# Mutating a nanobody against an Ogr/Delta-type zinc finger protein

The starting design is a nanobody that sits against a helical patch and the neighbouring strands of its target, a zinc finger Ogr/Delta-type domain-containing protein from the Bacteroidota/Chlorobiota group. All structures and effects on binding here are computed by a model, not measured.

Target sequence: MEKLKCKYCGAILDTVLLPPENDWGVEYLMVCMNNECSYYVKGWDWMLEKYNVKASYRYKVNTFHGDDGPLSIRSPLDYTGWVVKKFNEKEGG

Starting nanobody: QVQLQESGGGLVQPGGSLRLSCAASGRISSDYFSSWFRQAPGKEREFVAVAMDDYGPPFYADSVQGRFTVSRDDAKNTVYLQMNSLKPEDTAVYYCAIAEHLDFYGDQMYWGQGTQVTVSA

Predicted structure:
Amino acid sequence: MEKLKCKYCGAILDTVLLPPENDWGVEYLMVCMNNECSYYVKGWDWMLEKYNVKASYRYKVNTFHGDDGPLSIRSPLDYTGWVVKKFNEKEGG
Amino acid sequence: QVQLQESGGGLVQPGGSLRLSCAASGRISSDYFSSWFRQAPGKEREFVAVAMDDYGPPFYADSVQGRFTVSRDDAKNTVYLQMNSLKPEDTAVYYCAIAEHLDFYGDQMYWGQGTQVTVSA
């Protein structure tokens, strides 16, 4: 199986389920959940330095709309409870 | 290369509302942050609000949380700041700023000229 990869770190993107009434109007986003991803790591410094906000963002792909960009977060734990977990799934990549 | 022009500032009584607009001209990449800052006389410029895209939740300075709402309309290349329940402490020049997030080359930050907001009885 082929998997989408983060354009910044190469990690396989996770499927993150969204609440039914989310603002994107889609069931899920594909999100880089790698805590070592440079986009995510630099985001903490960027948000603090430019905006005085303790926050960051992860790389996301919206496969329904065909675009990508930042997904804002306030903690490394944001969205971790909404990641689809698949046991015994063979990795594509 | 991006030019920003703010409008909507003025004189308003405490408790009043104003809506600031920031029209952008020039090419803006799809991966950009839209923000508002303000500077009161004798003080450093301070962060007010930032929106990362059309859909995700914005971030606000603690002093304006619950009273100000930032939004953007990519189709019109326009950033808005709705200011409600204004206080004399909100008196400042308000600046629109757009940052293009460039992973490898540093970030580009574009600033408007500012619009005066004065809150007094």
């Amino acid at each position: 199986m082929e998997k989408l990869k983060c354009k910044y770190c190469g990690a396989i993107l996770d499927t993150v389920l969204l609440p039914p009434e989310n603002d994107w109007g889609v069931e899920y986003l594909m999100v880089c959940m790698n805590n070592e991803c440079s986009y995510y790591v630099k985001g903490w410094d960027w948000m603090l330095e430019k905006y005085n906000v303790k926050a960051s963002y992860r790389y996301k792909v919206n496969t329904f709309h065909g675009d990508d960009g930042p997904l804002s977060i306030r903690s490394p734990l944001d969205y971790t409870g909404w990641v689809v977990k698949k046991f015994n799934e063979k990795e594509g990549g | 290369q991006v030019q920003l022009q703010e409008s909507g500032g003025g004189l308003v009584q405490p408790g009043g509302s104003l809506r600031l607009s920031c029209a952008a001209s020039g090419r803006i990449s799809s991966d950009y942050f839209s923000s508002w800052f303000r500077q009161a006389p004798g003080k450093e410029r301070e962060f007010v609000a930032v929106a990362m895209d059309d859909y995700g939740p914005p971030f606000y300075a603690d002093s304006v949380q619950g009273r100000f709402t930032v939004s953007r309309d990519d189709a019109k290349n326009t950033v808005y700041l709705q200011m409600n329940s204004l206080k004399p402490e909100d008196t400042a020049v308000y600046y629109c700023a757009i940052a293009e997030h460039l992973d490898f080359y540093g970030d580009q930050m574009y600033w408007g000229q500012g619009t005066q907001v004065t809150v007094s009885a």

Numbering runs sequentially along each chain, without an antibody scheme. The binder's F33, S35, F37, F47 and V50 gather around target Y51. In CDR2, binder M52 and F59 both touch target M47 and S72, binder Y55 rests on target D23 and W24, and binder D53 forms a salt bridge with target K60. In CDR3, binder H101 hydrogen-bonds to target Y57, while binder A99 and D107 lie against target W46. Every mutation below is in the binder.

Step 1. What do F33Y, S35P, Y55F and P58V do to the starting design? Prediction: The variant ranks lower, so the start remains the running best. In a shifted pose, binder Y33 keeps target Y51 but gives up W46, M47 and Y57. Binder F55 finds target L18, L29 and K60, but these gains may not make up for the lost aromatic packing.

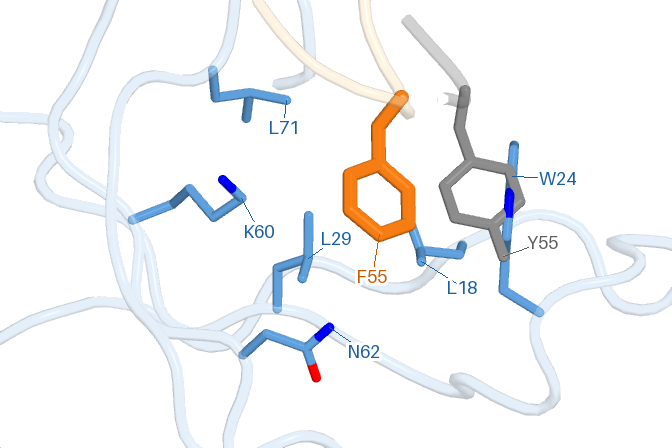
Y55F near target L18, W24, L29 and K60, with the old binder laid onto the new pose, the old side chain gray, the new one orange and target residues blue. Each close-up shows one of several predicted models, with close polar atoms joined by dashes; the description keeps to bonds found in a majority of the models.

Step 2. How does the design fare with D31S, M52L, F104P and Y105G? Prediction: It ranks higher and becomes the running best. Binder F104 had no lasting contact, whereas P104 sits against target Y39, K42 and Y57, and binder D54 gains hydrogen bonds to target S72. Proline often packs well on aromatic rings, which may help, though no single mutation can be credited.

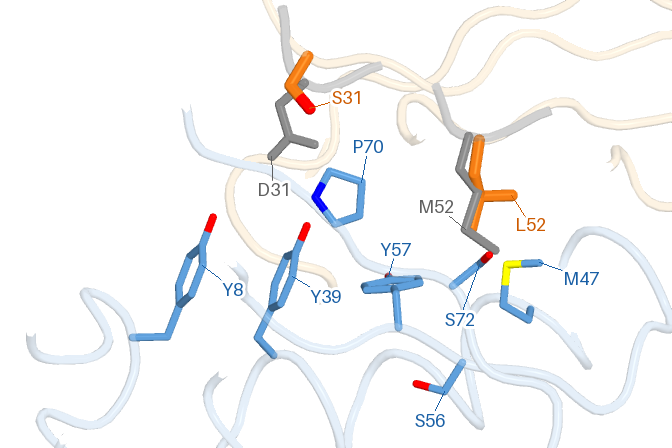
M52L and D31S, with target M47, Y57, P70 and S72.

Step 3. What happens with F33I, L52P, D53W and D54G? Prediction: This set ranks higher, and all four mutations are carried forward. Binder P52 touches only target P70, and neither W53 nor G54 in the binder holds a steady contact. The benefit may come from a shift in pose, which brings binder S30 against target D67 and into a hydrogen bond with the backbone of target D68.

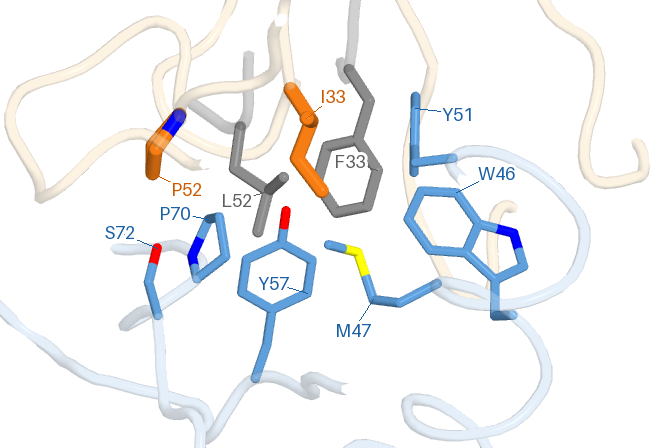
F33I and L52P, with target W46, Y57 and P70.

Step 4. Where do I33F, G56R, H101P and M109Y place the design? Prediction: It ranks far lower than the running best. Binder R56 gains a salt bridge with target D78, but proline cannot supply the hydrogen bonds that binder H101 made to the target backbone at Y39 and G43. The pose also moves and binder S30 loses its contacts. Either loss could matter.

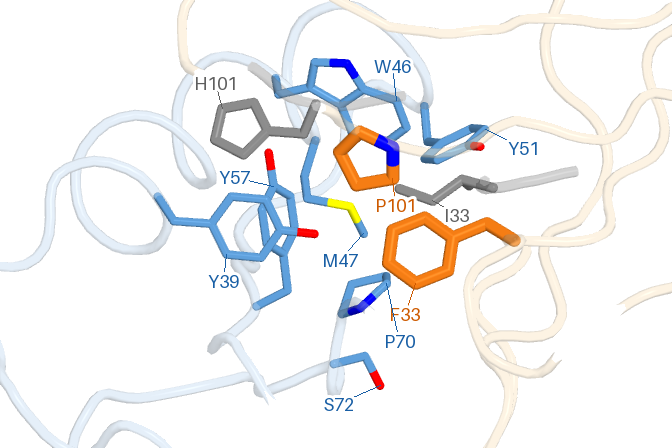
H101P and I33F, with target Y39, W46, Y57 and P70.

Step 5. What does W53N do alone? Prediction: The design ranks far lower. Binder W53 had no steady contact and N53 only grazes target K60 and P70, so direct contacts do not explain this. The pose shifts, and binder S30 and P52 lose their partners, suggesting that the bulky tryptophan supports the loops indirectly.

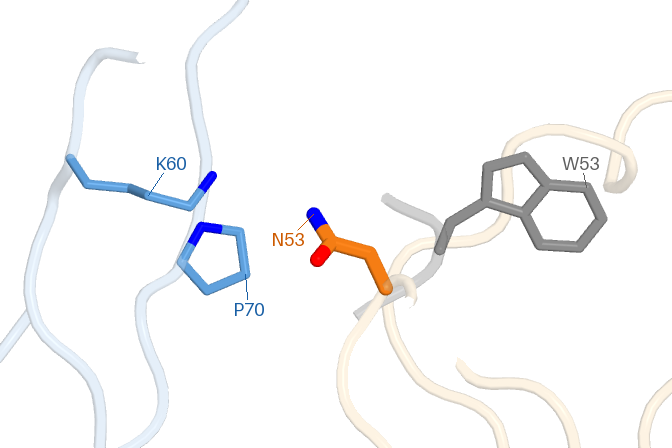
W53N, with target K60 and P70.

Step 6. What about I33T, S35F, G56A and D107N? Prediction: Together they rank far lower. The model cannot place this variant reliably, so its contacts are unknown. Binder I33 lay against target W46, Y57 and P70, where threonine may be too polar, and phenylalanine may crowd the spot binder S35 occupied beside target Y51.

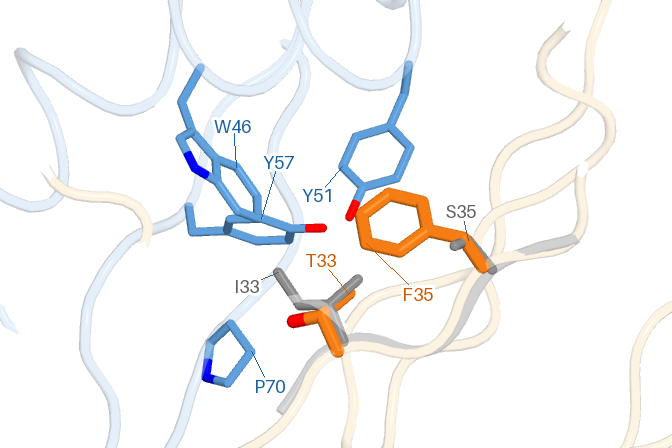
I33T and S35F laid onto the earlier design's pose, with target W46, Y51, Y57 and P70.

Step 7. How do S30G, I33L, F59Y and E100F compare with the running best? Prediction: They rank far lower. Lacking serine's hydroxyl, binder G30 loses the hydrogen bond to target D68. In the altered pose, binder Y59 also misses target M47 and S72, which the phenylalanine reached. Several losses probably add up.

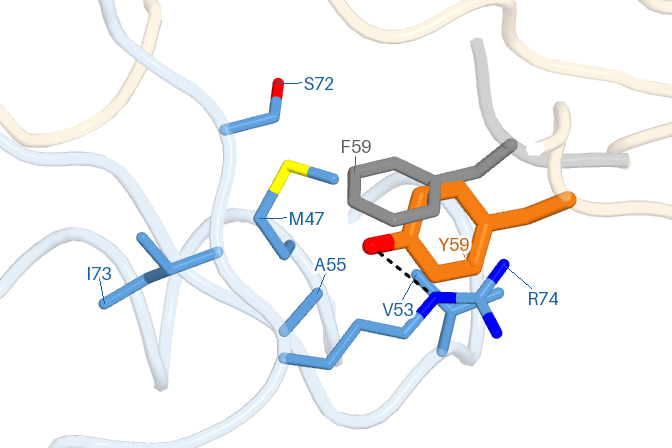
F59Y, with target M47, V53, A55, S72 and R74.

Step 8. What follows from S30I, G56R, P57L and H101I? Prediction: The result ranks far lower, with no dependable pose. Binder S30 and H101 both hydrogen-bonded to the target's backbone, which an isoleucine side chain cannot do. Replacing binder P57 may also loosen CDR2 where it met target W24 and S72.

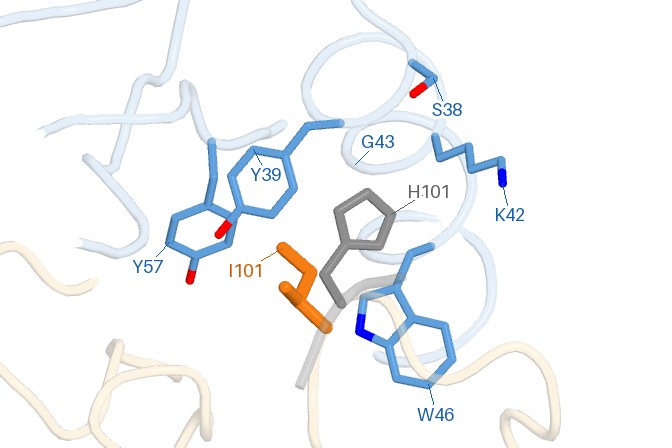
H101I, with target Y39, K42, G43 and W46.

Step 9. What is the effect of I33F by itself? Prediction: The design ranks about the same, and the running best keeps isoleucine. Binder F33 retains target W46, Y57 and P70 and adds M47, while binder H101 trades its hydrogen bond with target Y39 for one with Y57. Either hydrophobic side chain seems to serve, so F33I probably did not drive the gain in step 3.

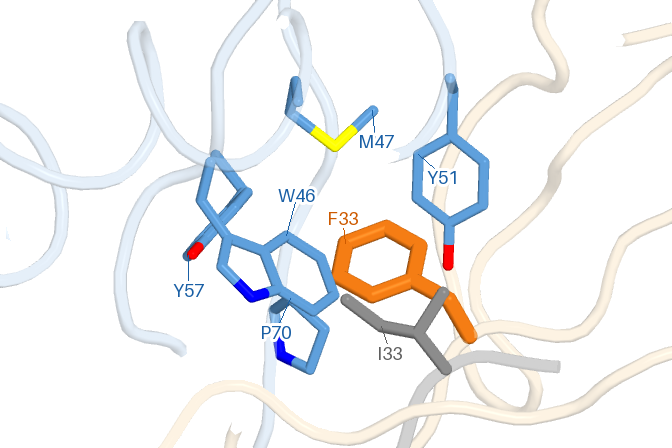
I33F, with target W46, M47, Y57 and P70.

Step 10. How does the design respond to V50L, H101M, D107Q and M109W? Prediction: It ranks far lower, and its placement is uncertain. All four original residues touched the target's helical patch, with binder H101 and D107 supplying hydrogen bonds. Losing the histidine while enlarging the other three may spoil that fit.

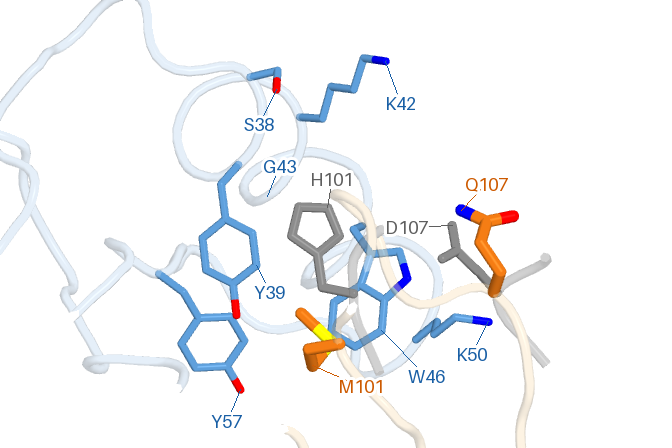
H101M and D107Q laid onto the earlier design's pose, with target Y39, G43, W46 and K50.

Step 11. What comes of S31P, I33V, Y55E and L102P? Prediction: This combination ranks far lower. Binder E55 gains a salt bridge with target K60 and a hydrogen bond to N62. However, the smaller binder V33 loses target W46 and P70, and binder P102 trades target Y8 and Y39 for W46. The lost packing may outweigh the polar gains.

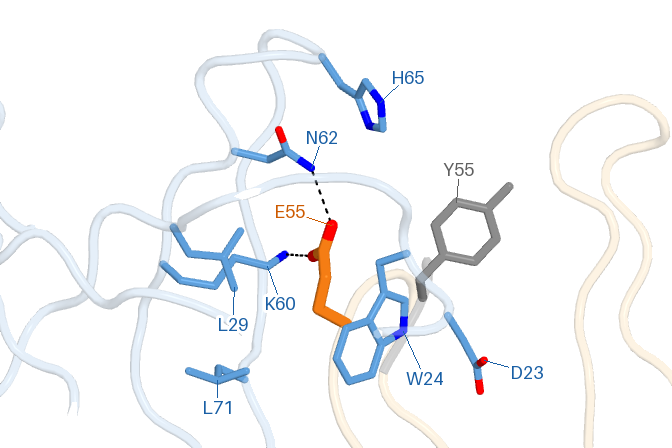
Y55E, with target W24, K60 and N62.

Step 12. And Y55R on its own? Prediction: It ranks higher, giving a new running best. Like the tyrosine, binder R55 lies against target W24, and its side chain now hydrogen-bonds to the backbone of target D23. A positive group plausibly suits this acidic, aromatic loop. Binder P52, F59 and H101 also pick up target Y57, although a few helix contacts disappear.

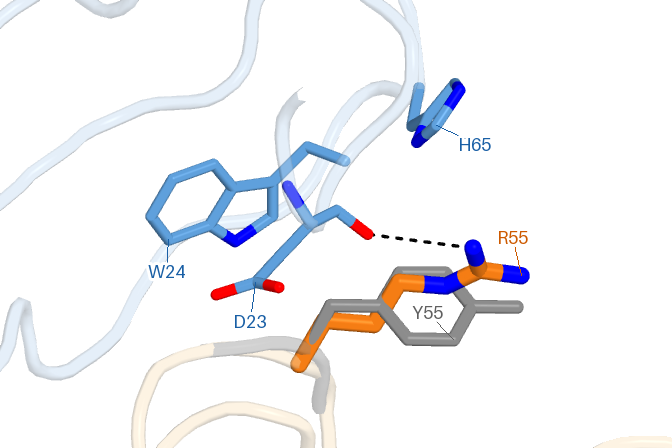
Y55R, with target D23, W24 and H65.

Step 13. Where does a variant with S31G, Y32W, S35G and P52S land? Prediction: It ranks far lower, and the model finds no trustworthy pose. Binder S35 touched target Y51, and binder P52 met target Y57 and P70. Adding two glycines and removing a proline may cost both packing and rigidity.

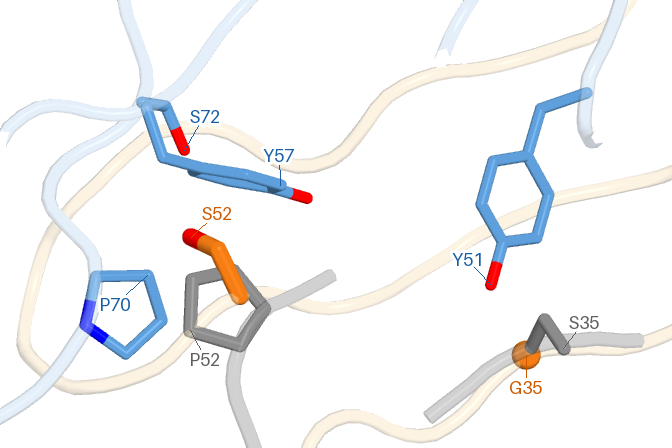
P52S and S35G laid onto the earlier design's pose, with target Y51, Y57, P70 and S72.

Step 14. What do S30A, S31R, S35R and F59G bring? Prediction: The variant ranks far lower and cannot be positioned with confidence. Glycine removes the binder F59 ring that spanned target M47, A55, Y57, S72 and R74, while alanine removes the hydroxyl of binder S30. Both are plausible causes, as is a bulky arginine beside target Y51.

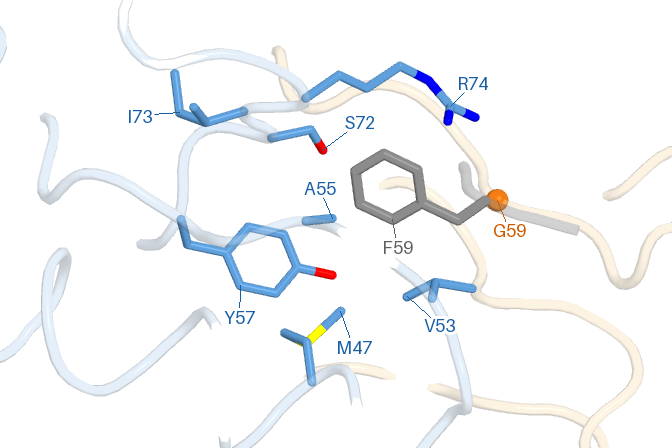
F59G laid onto the earlier design's pose, with target M47, A55, Y57, S72 and R74.

Step 15. How do I33H, R55G, P57L and L102R fare? Prediction: They rank far lower than the running best. Binder G55 and L57 only brush the target where their predecessors packed and hydrogen-bonded, and binder R102 leaves target Y39, K42 and W46 for Y8. New hydrogen bonds from the CDR2 backbone to target D23 and W24 apparently do not compensate.

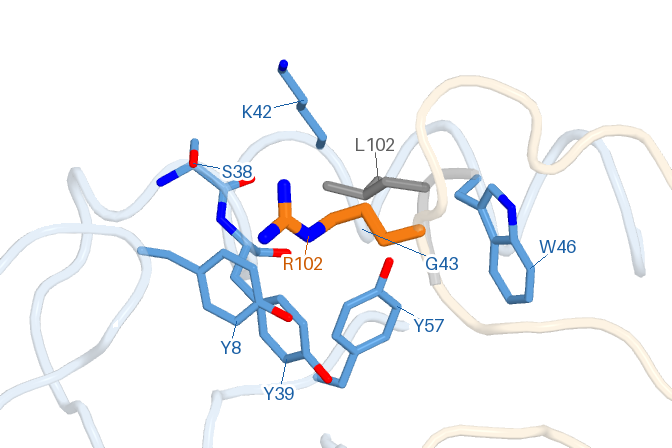
L102R, with target Y8, Y39, K42 and W46.

Step 16. What does the single mutation H101N change? Prediction: With asparagine, the design ranks far lower. Binder H101 hydrogen-bonded to the backbone of target Y39 and nestled among Y39, G43, W46 and Y57. Binder N101 scarcely reaches target W46. Polarity alone seems insufficient here without the histidine ring's reach and flat surface.

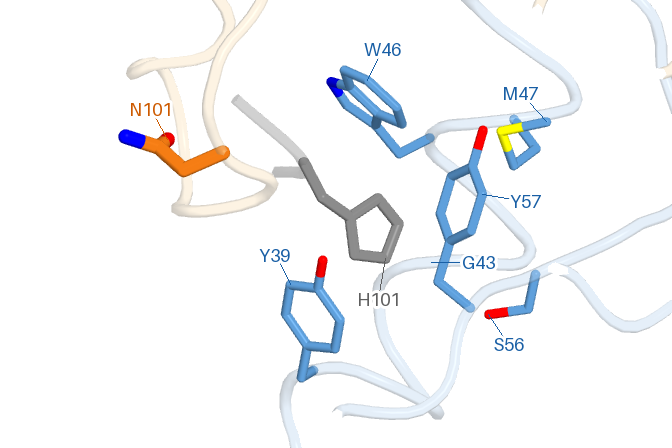
H101N, with target Y39, G43, W46 and Y57.

Step 17. How does S30I fare alone? Prediction: It ranks far lower, leaving no reliable pose. Binder S30 touched target D67 and hydrogen-bonded to the backbone of D68. Isoleucine has no hydroxyl for that bond, and its hydrophobic bulk probably fits poorly against this acidic strand.

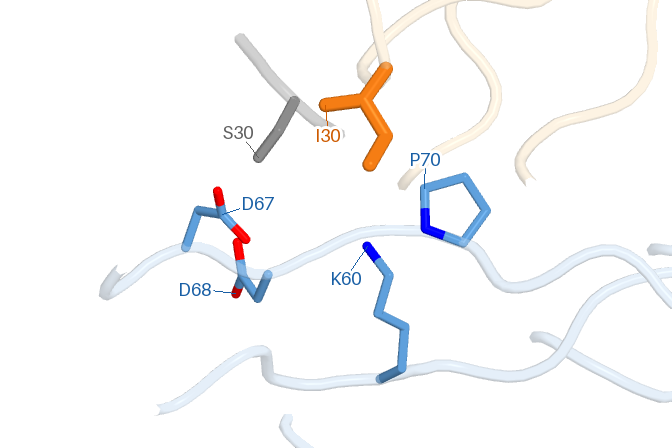
S30I, with target K60, D67, D68 and P70.

The best design overall comes from step 12. It ranks far higher than the start, has a confidently predicted interface, and carries D31S, F33I, M52P, D53W, D54G, Y55R, F104P and Y105G.

Final nanobody: QVQLQESGGGLVQPGGSLRLSCAASGRISSSYISSWFRQAPGKEREFVAVAPWGRGPPFYADSVQGRFTVSRDDAKNTVYLQMNSLKPEDTAVYYCAIAEHLDPGGDQMYWGQGTQVTVSA

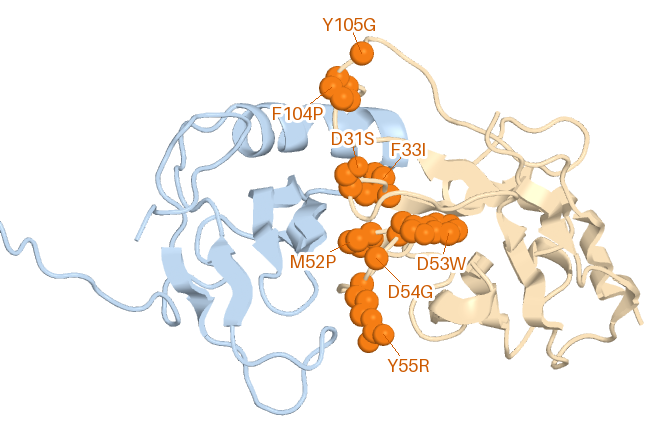
The whole final complex, with the target pale blue, the binder pale orange and side chains that differ from the start as orange spheres.

For this target, the predictions favor a hydrophobic centre with well-placed hydrogen bonds around it. Binder position 33 takes isoleucine or phenylalanine against target W46 and Y57. Binder F59 spreads its ring from target M47 to R74, binder L102 lies along the helix, and binder S35, F37, F47 and V50 surround target Y51. Prolines at binder 52 and 57 pack against the target and may stiffen CDR2.

Single mutations give the firmest guidance. They favor serine over isoleucine at binder 30, beside the target's acidic strand, and histidine over asparagine at binder 101, against the helix. They also favor arginine over tyrosine at binder 55, next to target D23 and W24, and tryptophan over asparagine at binder 53, even without a steady contact.

The predictions therefore discourage removing the hydrogen bonds of binder S30 and H101, or assuming that a residue without contacts is free to change. Less certainly, since these mutations came in groups, they discourage replacing binder S35, stripping the ring from binder F59, or giving up central packing for an outlying salt bridge.